User: My target is an integrase from Pseudonocardiaceae, possibly a single domain of it: MTQPQRDRLAEQQAQLLRALLADGPPPPGFDPRRLDVEATALRSKRRRVVAMIQPDVCTDLEDRFVPLFAEYARAHPRTVGSRAREDAAGFVEWLRENGHLPRVKWWRRRATKSR

My starting binder is a nanobody: QVQLVESGGGLVQAEGSLRLSCLVSGDISDALFIGWYRQAPGKQREFVARIILGGIIKYADSVRGRFTISKDNSKKTLYLQMGSLQPEDTAVYYCRLLSVGSYWGQGTQVTVSS

Co-folded model of the target and the binder:
């Protein structure tokens, strides 16, 4: 494989990743409908993993969880090597910054009761 | 397509007990929680109890210790066992499942008389 062939393949892979993960346009020769199905599945998996890591926060949002996570995810595409716990922490911080959760004062501890 | 059908409501005297059932059909593999809400006349619908991801159970403060939520996966049924009922528990009780969409049952009336 020549260097120009390797460069073209690398760009095609980058376009595909942007289409799947970051709402980028589909690369030439790819079925846009199939790419949309796969991108939707990846976003749903990402959301489900965040909900498993932060179940109380995510359930307290109720009907707002799915659209708020979609907004967050569009603005914060996953990066190579990022971890699910970091993604969940990022979503919670994004919720606070955008006024969807009360701010937490880091030098104070709030007592919470189960149930 | 998820469908929820409640049953078990009725008239009961104060301090009595009642068990509500919610039959669940459809694909629930993406569910975030399933639970119970209620709406009293002239009031907004309020959370009562839910089972969330991981099997964690949450109750509203007003029902903690009196109500017990449970499910039977083989029967695809969610239950709410209500004890020590008071007139302020009078409401339409709704089964709810939240996933990509929000799904509600039609509701079942619970009336608690003194």
């Amino acid at each position: 494989m020549t260097q120009p062939q390797r460069d073209r393949l690398a760009e095609q892979q980058a376009q595909l990743l942007r289409a799947l993960l970051a709402d980028g346009p589909p690369p030439p020769g790819f079925d846009p409908r199939r790419l949309d199905v796969e991108a939707t599945a990846l976003r749903s998996k990402r959301r489900r993993v965040v909900a498993m890591i932060q179940p109380d926060v995510c359930t307290d949002l109720e009907d707002r969880f799915v659209p708020l996570f979609a907004e967050y995810a569009r603005a914060h595409p996953r990066t190579v090597g990022s971890r699910a716990r970091e993604d969940a922490a990022g979503f919670v911080e994004w919720l606070r910054e955008n006024g969807h959760l009360p701010r937490v004062k880091w030098w104070r501890r709030r007592a919470t009761k189960s149930r | 397509q998820v469908q929820l059908v409640e049953s078990g409501g009725g008239l009961v005297q104060a301090e009595g007990s009642l068990r509500l059932s919610c039959l669940v059909s459809g694909d629930i593999s993406d569910a975030l929680f399933i639970g119970w809400y209620r709406q009293a006349p002239g009031k907004q619908r309020e959370f009562v109890a839910r089972i969330i991801l991981g099997g964690i159970i949450k109750y509203a403060d007003s029902v903690r210790g009196r109500f017990t939520i449970s499910k039977d996966n083989s029967k695809k049924t969610l239950y709410l066992q209500m004890g020590s009922l008071q007139p302020e528990d009078t409401a339409v009780y709704y089964c709810r499942l939240l996933s990509v969409g929000s799904y509600w049952g039609q509701g079942t009336q619970v009336t608690v008389s003194s």

Where do they meet?

Model: On a mostly helical stretch of the target. All structures and outcomes here are computed rather than measured, with each effect drawn from comparing predicted interfaces. Numbering is sequential along each chain, without an antibody scheme.

The binder's Leu32 and Phe33 in CDR1 and Ile52 and Leu53 in CDR2 cover a largely nonpolar patch of target Ala51, Met52, Pro55, Thr59 and Phe65. The binder's Tyr37, Arg50, Arg96, Leu98 and Ser102 gather around an acidic target loop, Glu62 and Asp63. Salt bridges also join binder Asp30 to target Arg48 and binder Lys58 to target Asp56.

User: Binder Ser102, in CDR3, hydrogen-bonds to target Asp63. If we swap Ser102 to Met, should we expect an improvement?

Model: No, expect a decline. The variant has no reliable predicted placement, so its contacts are unknown, but methionine lacks the hydroxyl that probably suits this acidic partner.

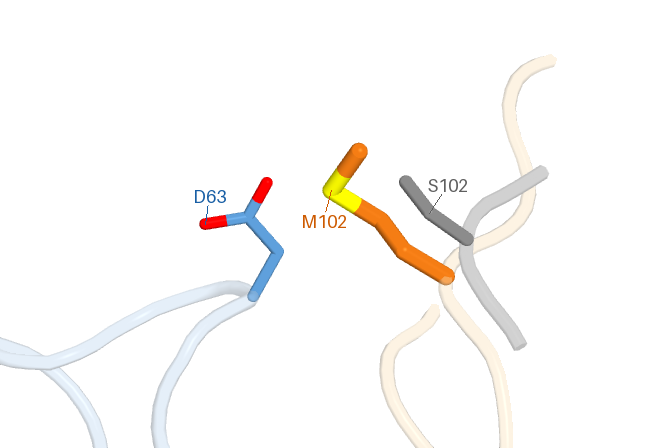
Binder Ser102 to Met beside target Asp63, with the old side chain gray, the new one orange and target residues blue. Only one of the repeated predictions is pictured each time, with dashes for its possible hydrogen bonds; the text counts only contacts that most of the models share.

User: Binder Leu32 rests against target Thr59 and Phe65. How would you describe the impact of Leu32 to Glu?

Model: Strongly negative, most likely. No dependable docking emerges, plausibly because burying a charge against a phenyl ring is costly.

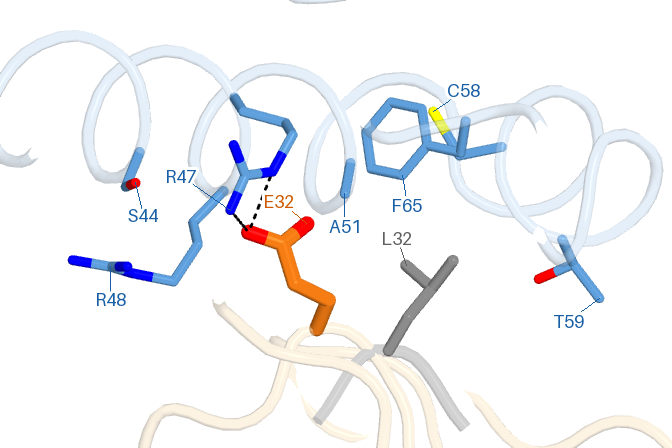
Binder Leu32 to Glu, with target Arg47, Arg48, Thr59 and Phe65.

User: Binder Ile56, in CDR2, has no consistent target contact. Would ordering Ile56 to Ser give me a better binder?

Model: Yes, a better one is predicted, and it becomes the best design so far. Serine has no consistent contact either, though binder Leu32 now reaches target Cys58. The benefit may be indirect; the contacts don't settle it.

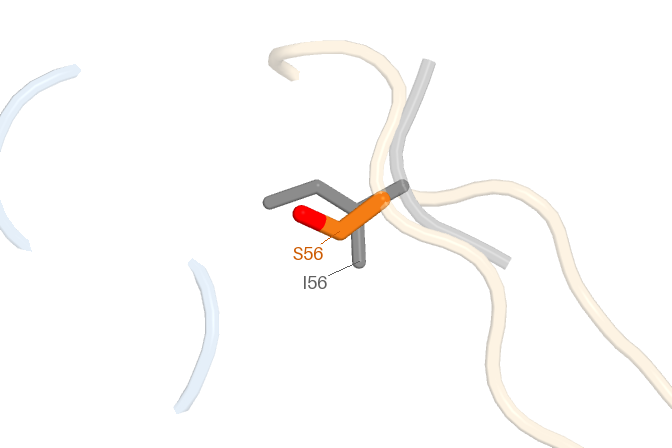
Binder Ile56 to Ser, with no target residue close enough to draw.

User: In that design, binder Lys58 forms salt bridges with target Asp56 and Asp60. True or false: Lys58 to Asn would favor binding.

Model: False; predicted binding is about the same, so lysine stays. Asparagine only grazes target Thr59, which suggests those salt bridges bring little net benefit.

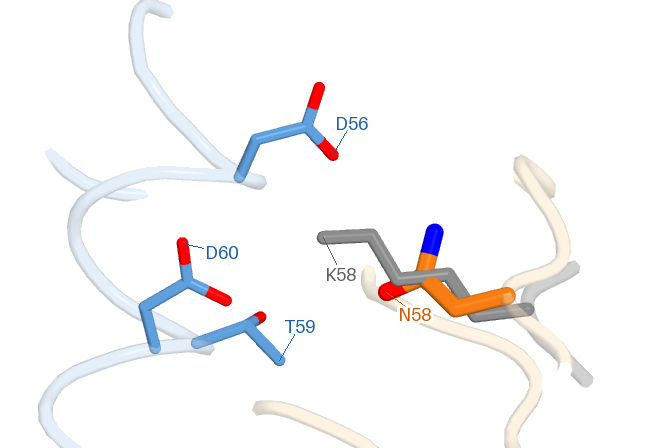
Binder Lys58 to Asn, with target Asp56, Thr59 and Asp60.

User: Binder Leu53 lies against target Ala51 and Met52. What happens to binding with Leu53 to Ala?

Model: It likely drops sharply, and the model finds no convincing arrangement for the pair. A lone methyl group is probably too small to cover this nonpolar spot.

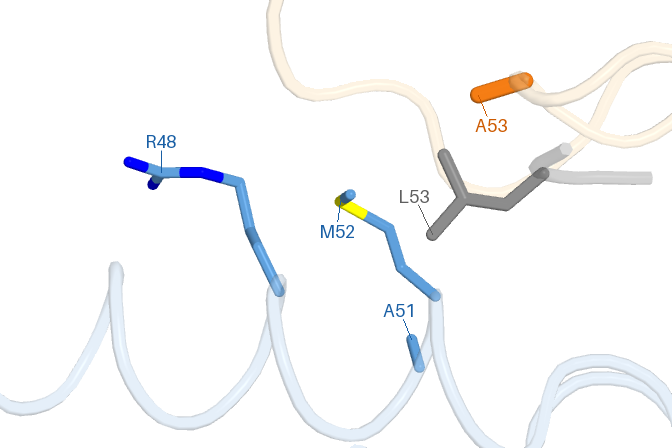
Binder Leu53 to Ala, with target Arg48, Ala51 and Met52.

User: Binder Ile52 sits on target Pro55 and Thr59. Should we expect Ile52 to Leu to improve things?

Model: No, expect a decline. Leucine touches the same residues, but binder Phe33 loses a contact it has with target Glu62 in the best design so far. Moving the side chain's branch may disturb the neighboring fit.

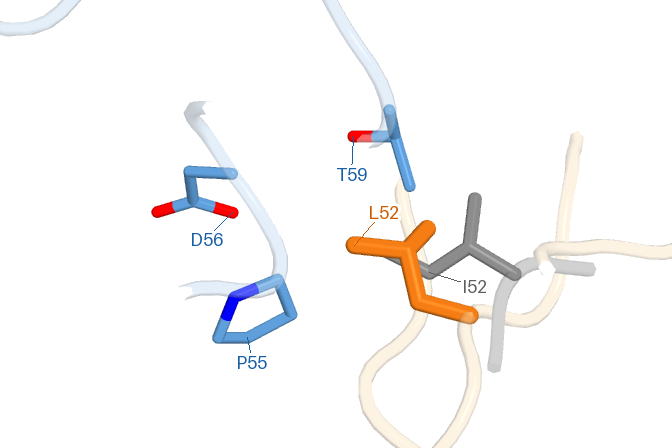
Binder Ile52 to Leu, with target Pro55, Asp56 and Thr59.

User: Binder Leu98, in CDR3, leans on target Glu62 and Asp63. What is the impact of Leu98 to Ile?

Model: Very negative, most likely, with no trustworthy pose to inspect. The two residues are equal in size and both nonpolar, so shape probably matters here: isoleucine branches closer to the backbone.

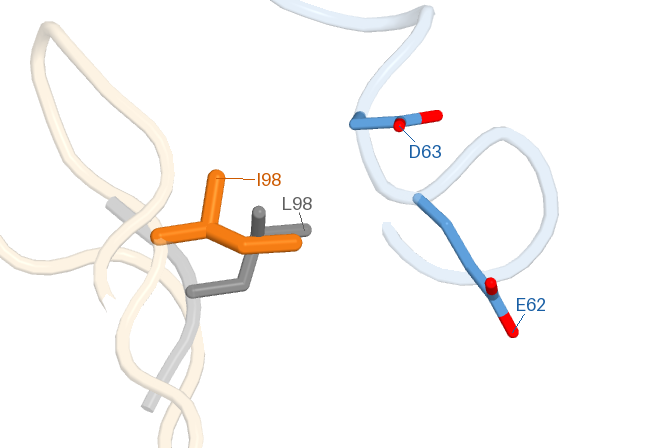
Binder Leu98 to Ile, with target Glu62 and Asp63.

User: Back to binder Lys58, paired with target Asp56 and Asp60. Would ordering Lys58 to Gln give me a better binder than I have now?

Model: Yes, according to the prediction, and Gln58 joins Ser56 in the best design so far. A hydrogen bond to target Asp56 replaces the salt bridges. Positive charge seems unnecessary here, though the contacts alone don't explain the gain.

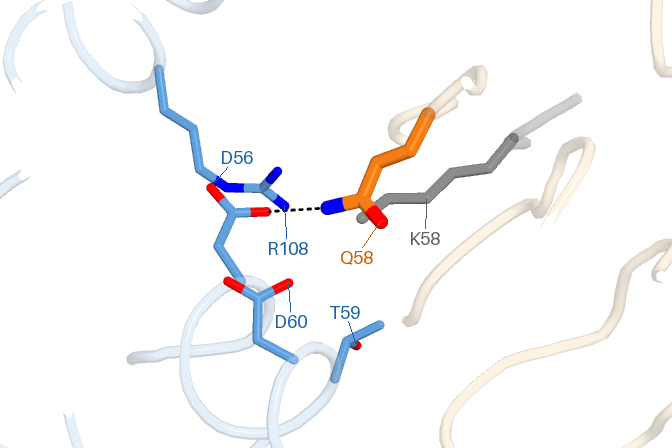
Binder Lys58 to Gln, with target Asp56, Thr59, Asp60 and Arg108.

User: Binder Ile52 now touches target Pro55, Asp56 and Thr59. True or false: relative to the best design so far, Ile52 to Val would favor binding.

Model: False; it is predicted to disfavor binding. Valine keeps target Pro55 and Thr59 but not Asp56, the binder shifts, and its Phe33 leaves target Glu62. The shorter side chain may fill this space less well.

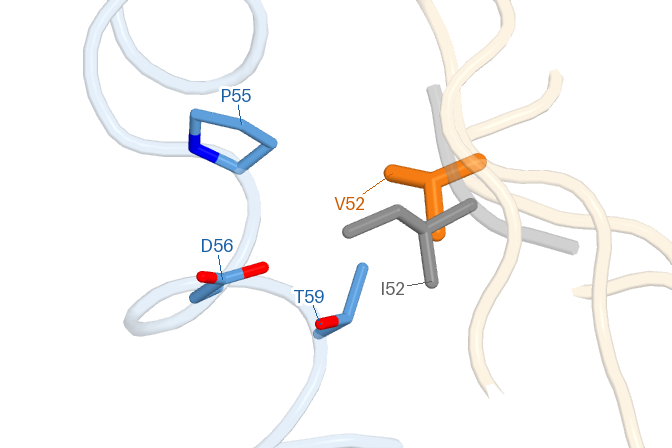
Binder Ile52 to Val, with target Pro55, Asp56 and Thr59.

User: Binder Arg50, in CDR2, lies along target Thr59 and forms salt bridges with Asp60 and Glu62. What happens with Arg50 to Asn?

Model: Binding likely falls steeply, and the binder cannot be placed with confidence. Short, neutral asparagine presumably offers neither the reach nor the charge these acids favor.

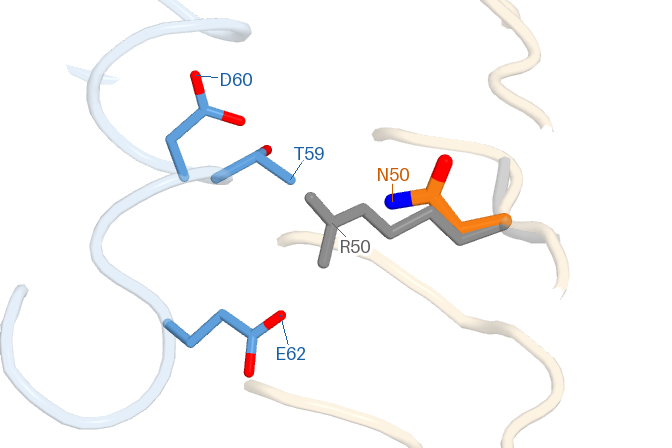
Binder Arg50 to Asn, laid onto the earlier design's pose, with target Thr59, Asp60 and Glu62.

User: If we introduce Ile52 to His, where the binder meets target Pro55, Asp56 and Thr59, should we expect an improvement?

Model: No, expect weaker binding. Histidine retains target Pro55 and Thr59. Binder Leu32 and Leu53 both gain target Arg48 while losing Thr59 and Ala51 respectively, and binder Asp30 adds a hydrogen bond to target Ser44. A flat, polar ring probably fits less well than isoleucine, despite the new contacts.

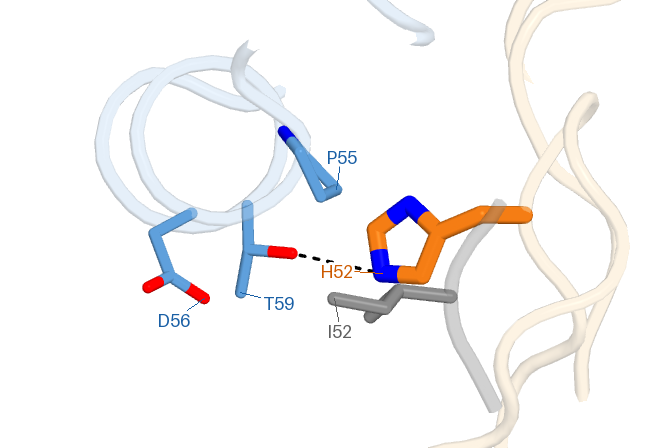
Binder Ile52 to His, with target Pro55, Asp56 and Thr59.

User: Binder Arg96, in CDR3, makes salt bridges with target Glu62 and Asp63. How would you describe the impact of Arg96 to Ile?

Model: Severely negative, most likely. The modelled complex is too uncertain to read, but the swap removes a positive charge that probably anchors the acidic loop.

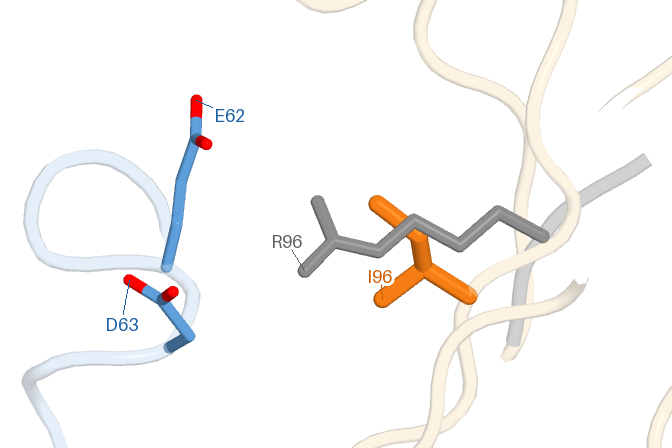
Binder Arg96 to Ile, with target Glu62 and Asp63.

User: Take binder Arg50 again, against target Thr59, Asp60 and Glu62. Would ordering Arg50 to Lys get me a better binder?

Model: No, a worse one is expected. Lysine keeps only the bridge to target Glu62, and the binder's framework Tyr37 loses its hydrogen bond to that residue, although binder Asp30 gains a bridge to target Arg47. Charge seems to do part of the job, with arginine's longer reach and broad tip doing the rest.

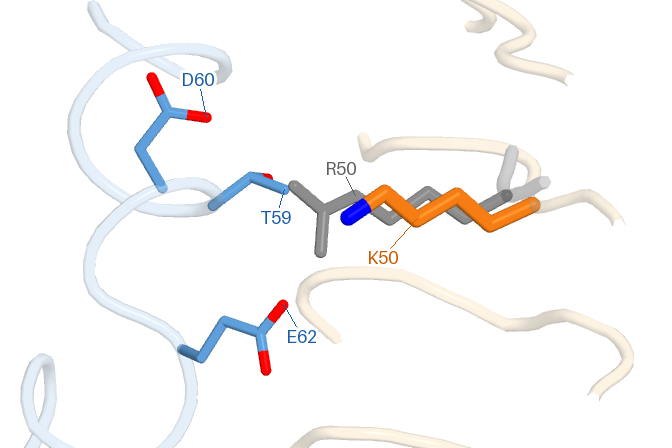
Binder Arg50 to Lys, with target Thr59, Asp60 and Glu62.

User: True or false: swapping binder Arg50 to Glu, at those same contacts with target Thr59, Asp60 and Glu62, would favor binding.

Model: False; it is predicted to disfavor binding heavily. No credible pose results, probably because glutamate repels the acids that arginine attracts.

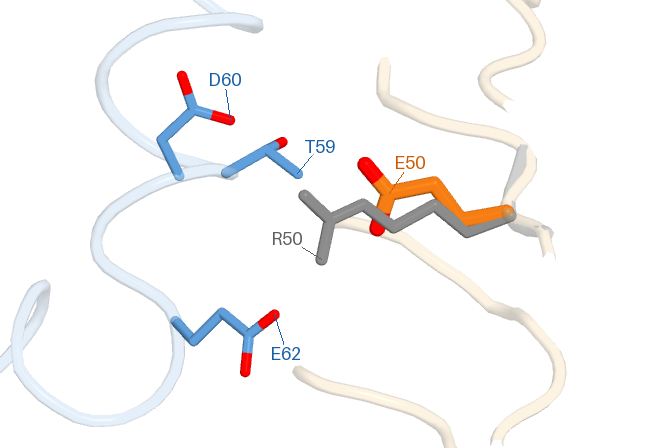
Binder Arg50 to Glu, laid onto the earlier design's pose, with target Thr59, Asp60 and Glu62.

User: Binder Gly54, in CDR2, makes no lasting target contact. What happens to binding in the Gly54 to Phe variant?

Model: It likely goes down a long way. The ring does meet target Met52, so the contacts don't explain the loss. The binder's loop may need glycine's flexibility or small size.

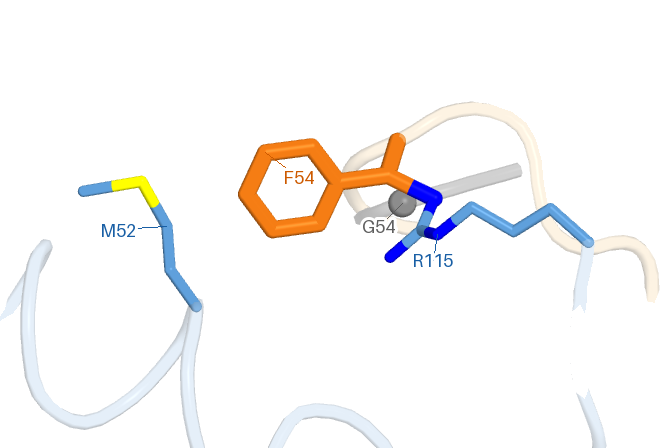
Binder Gly54 to Phe, with target Met52 and Arg115.

User: Binder Leu32 currently nestles against target Cys58, Thr59 and Phe65. If we introduce Leu32 to His, should the binder improve?

Model: No, expect a decline. Histidine hydrogen-bonds to target Arg47 and touches Arg47, Arg48, Cys58 and Phe65. Binder Asp30, Leu53 and Gln58 gain contacts with target Ser44, Arg48 and Thr59 respectively, while binder Phe33 loses target Glu62 and binder Leu53 loses target Ala51. As with glutamate, a polar group seems a poor substitute for leucine.

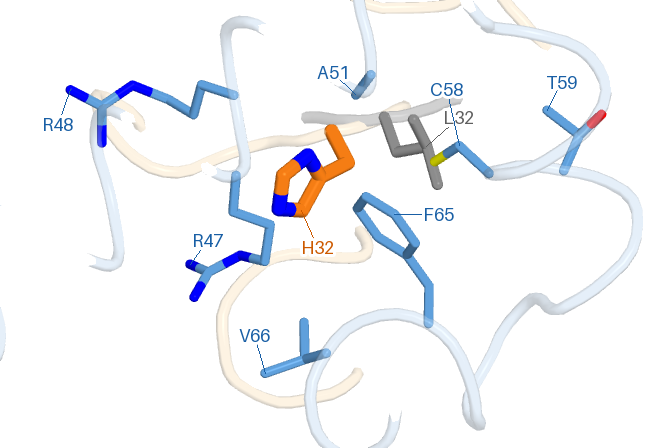
Binder Leu32 to His, with target Arg47, Arg48, Cys58, Thr59 and Phe65.

User: Binder Gln58 hydrogen-bonds to target Asp56. What impact would Gln58 to Gly have?

Model: Negligible, most likely, so glutamine stays. Glycine holds no regular contact. Binder Asp30 gains a hydrogen bond to target Ser44, and binder Leu32 and Leu53 trade target Thr59 and Ala51 for Arg48. Either these changes compensate or glutamine's hydrogen bond matters little.

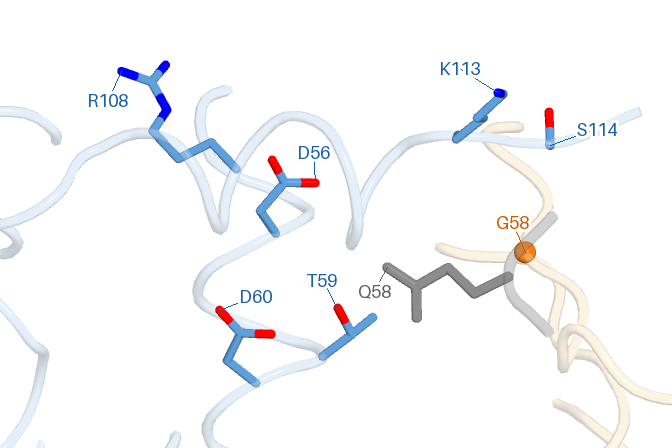
Binder Gln58 to Gly, with nearby target residues including Asp56, Thr59 and Asp60.

User: Binder Leu53 still contacts target Ala51 and Met52. Would ordering Leu53 to Val give me a better binder?

Model: Yes, a better one is predicted, and the swap is kept. Valine holds both contacts. Binder Asp30 gains a hydrogen bond to target Ser44, binder Ser56 meets target Pro55, and binder Leu32 exchanges target Cys58 and Thr59 for Arg48. Binder Phe33 loses target Glu62. Valine may be large enough to cover the patch, unlike alanine, yet compact enough to let its neighbors settle.

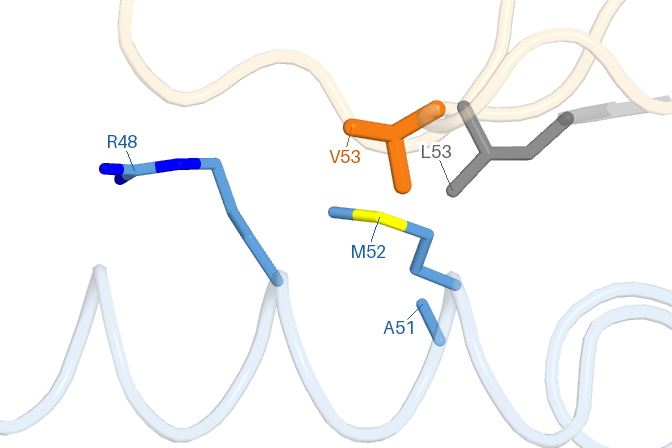
Binder Leu53 to Val, with target Arg48, Ala51 and Met52.

User: Which design comes out best overall?

Model: The one combining Leu53 to Val, Ile56 to Ser and Lys58 to Gln, all in CDR2. It is predicted to bind far better than the start, and its interface is modelled with confidence.

Its sequence is: QVQLVESGGGLVQAEGSLRLSCLVSGDISDALFIGWYRQAPGKQREFVARIIVGGSIQYADSVRGRFTISKDNSKKTLYLQMGSLQPEDTAVYYCRLLSVGSYWGQGTQVTVSS

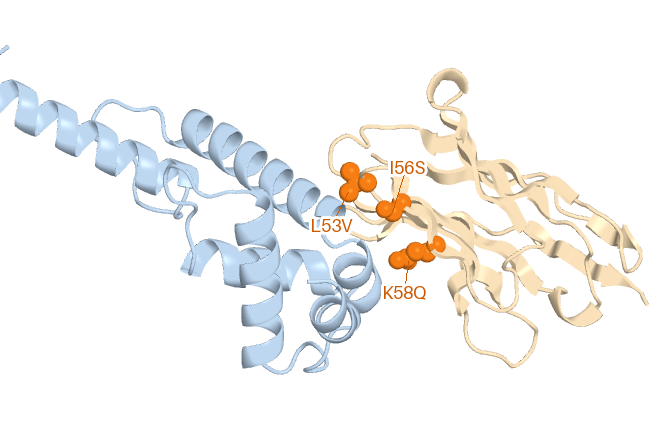
The whole final complex, with the target pale blue, the binder pale orange and side chains that differ from the start as orange spheres.

User: What does this target want from a binder?

Model: At the target's acidic Glu62 and Asp63, the predictions favor arginine at binder positions 50 and 96; even lysine falls short at 50. They also favor binder Leu98 over isoleucine and the hydrogen-bonding Ser102 over methionine.

On the target's helical patch, they favor nonpolar side chains of particular shapes: binder Leu32, Ile52 and Val53. Nearby, they prefer serine to isoleucine at binder position 56, while position 58 is tolerant, with glutamine ahead of lysine and glycine about level with glutamine. Binder Asp30, Phe33 and Tyr37 also make contacts, but no trial tests them.

The predictions argue against neutralizing either arginine, putting an acid at binder position 50, placing polar groups at 32 or 52, shrinking 53 to alanine or adding a bulky ring at 54. Even swaps among similar nonpolar residues are predicted to cost binding at 52 and 98.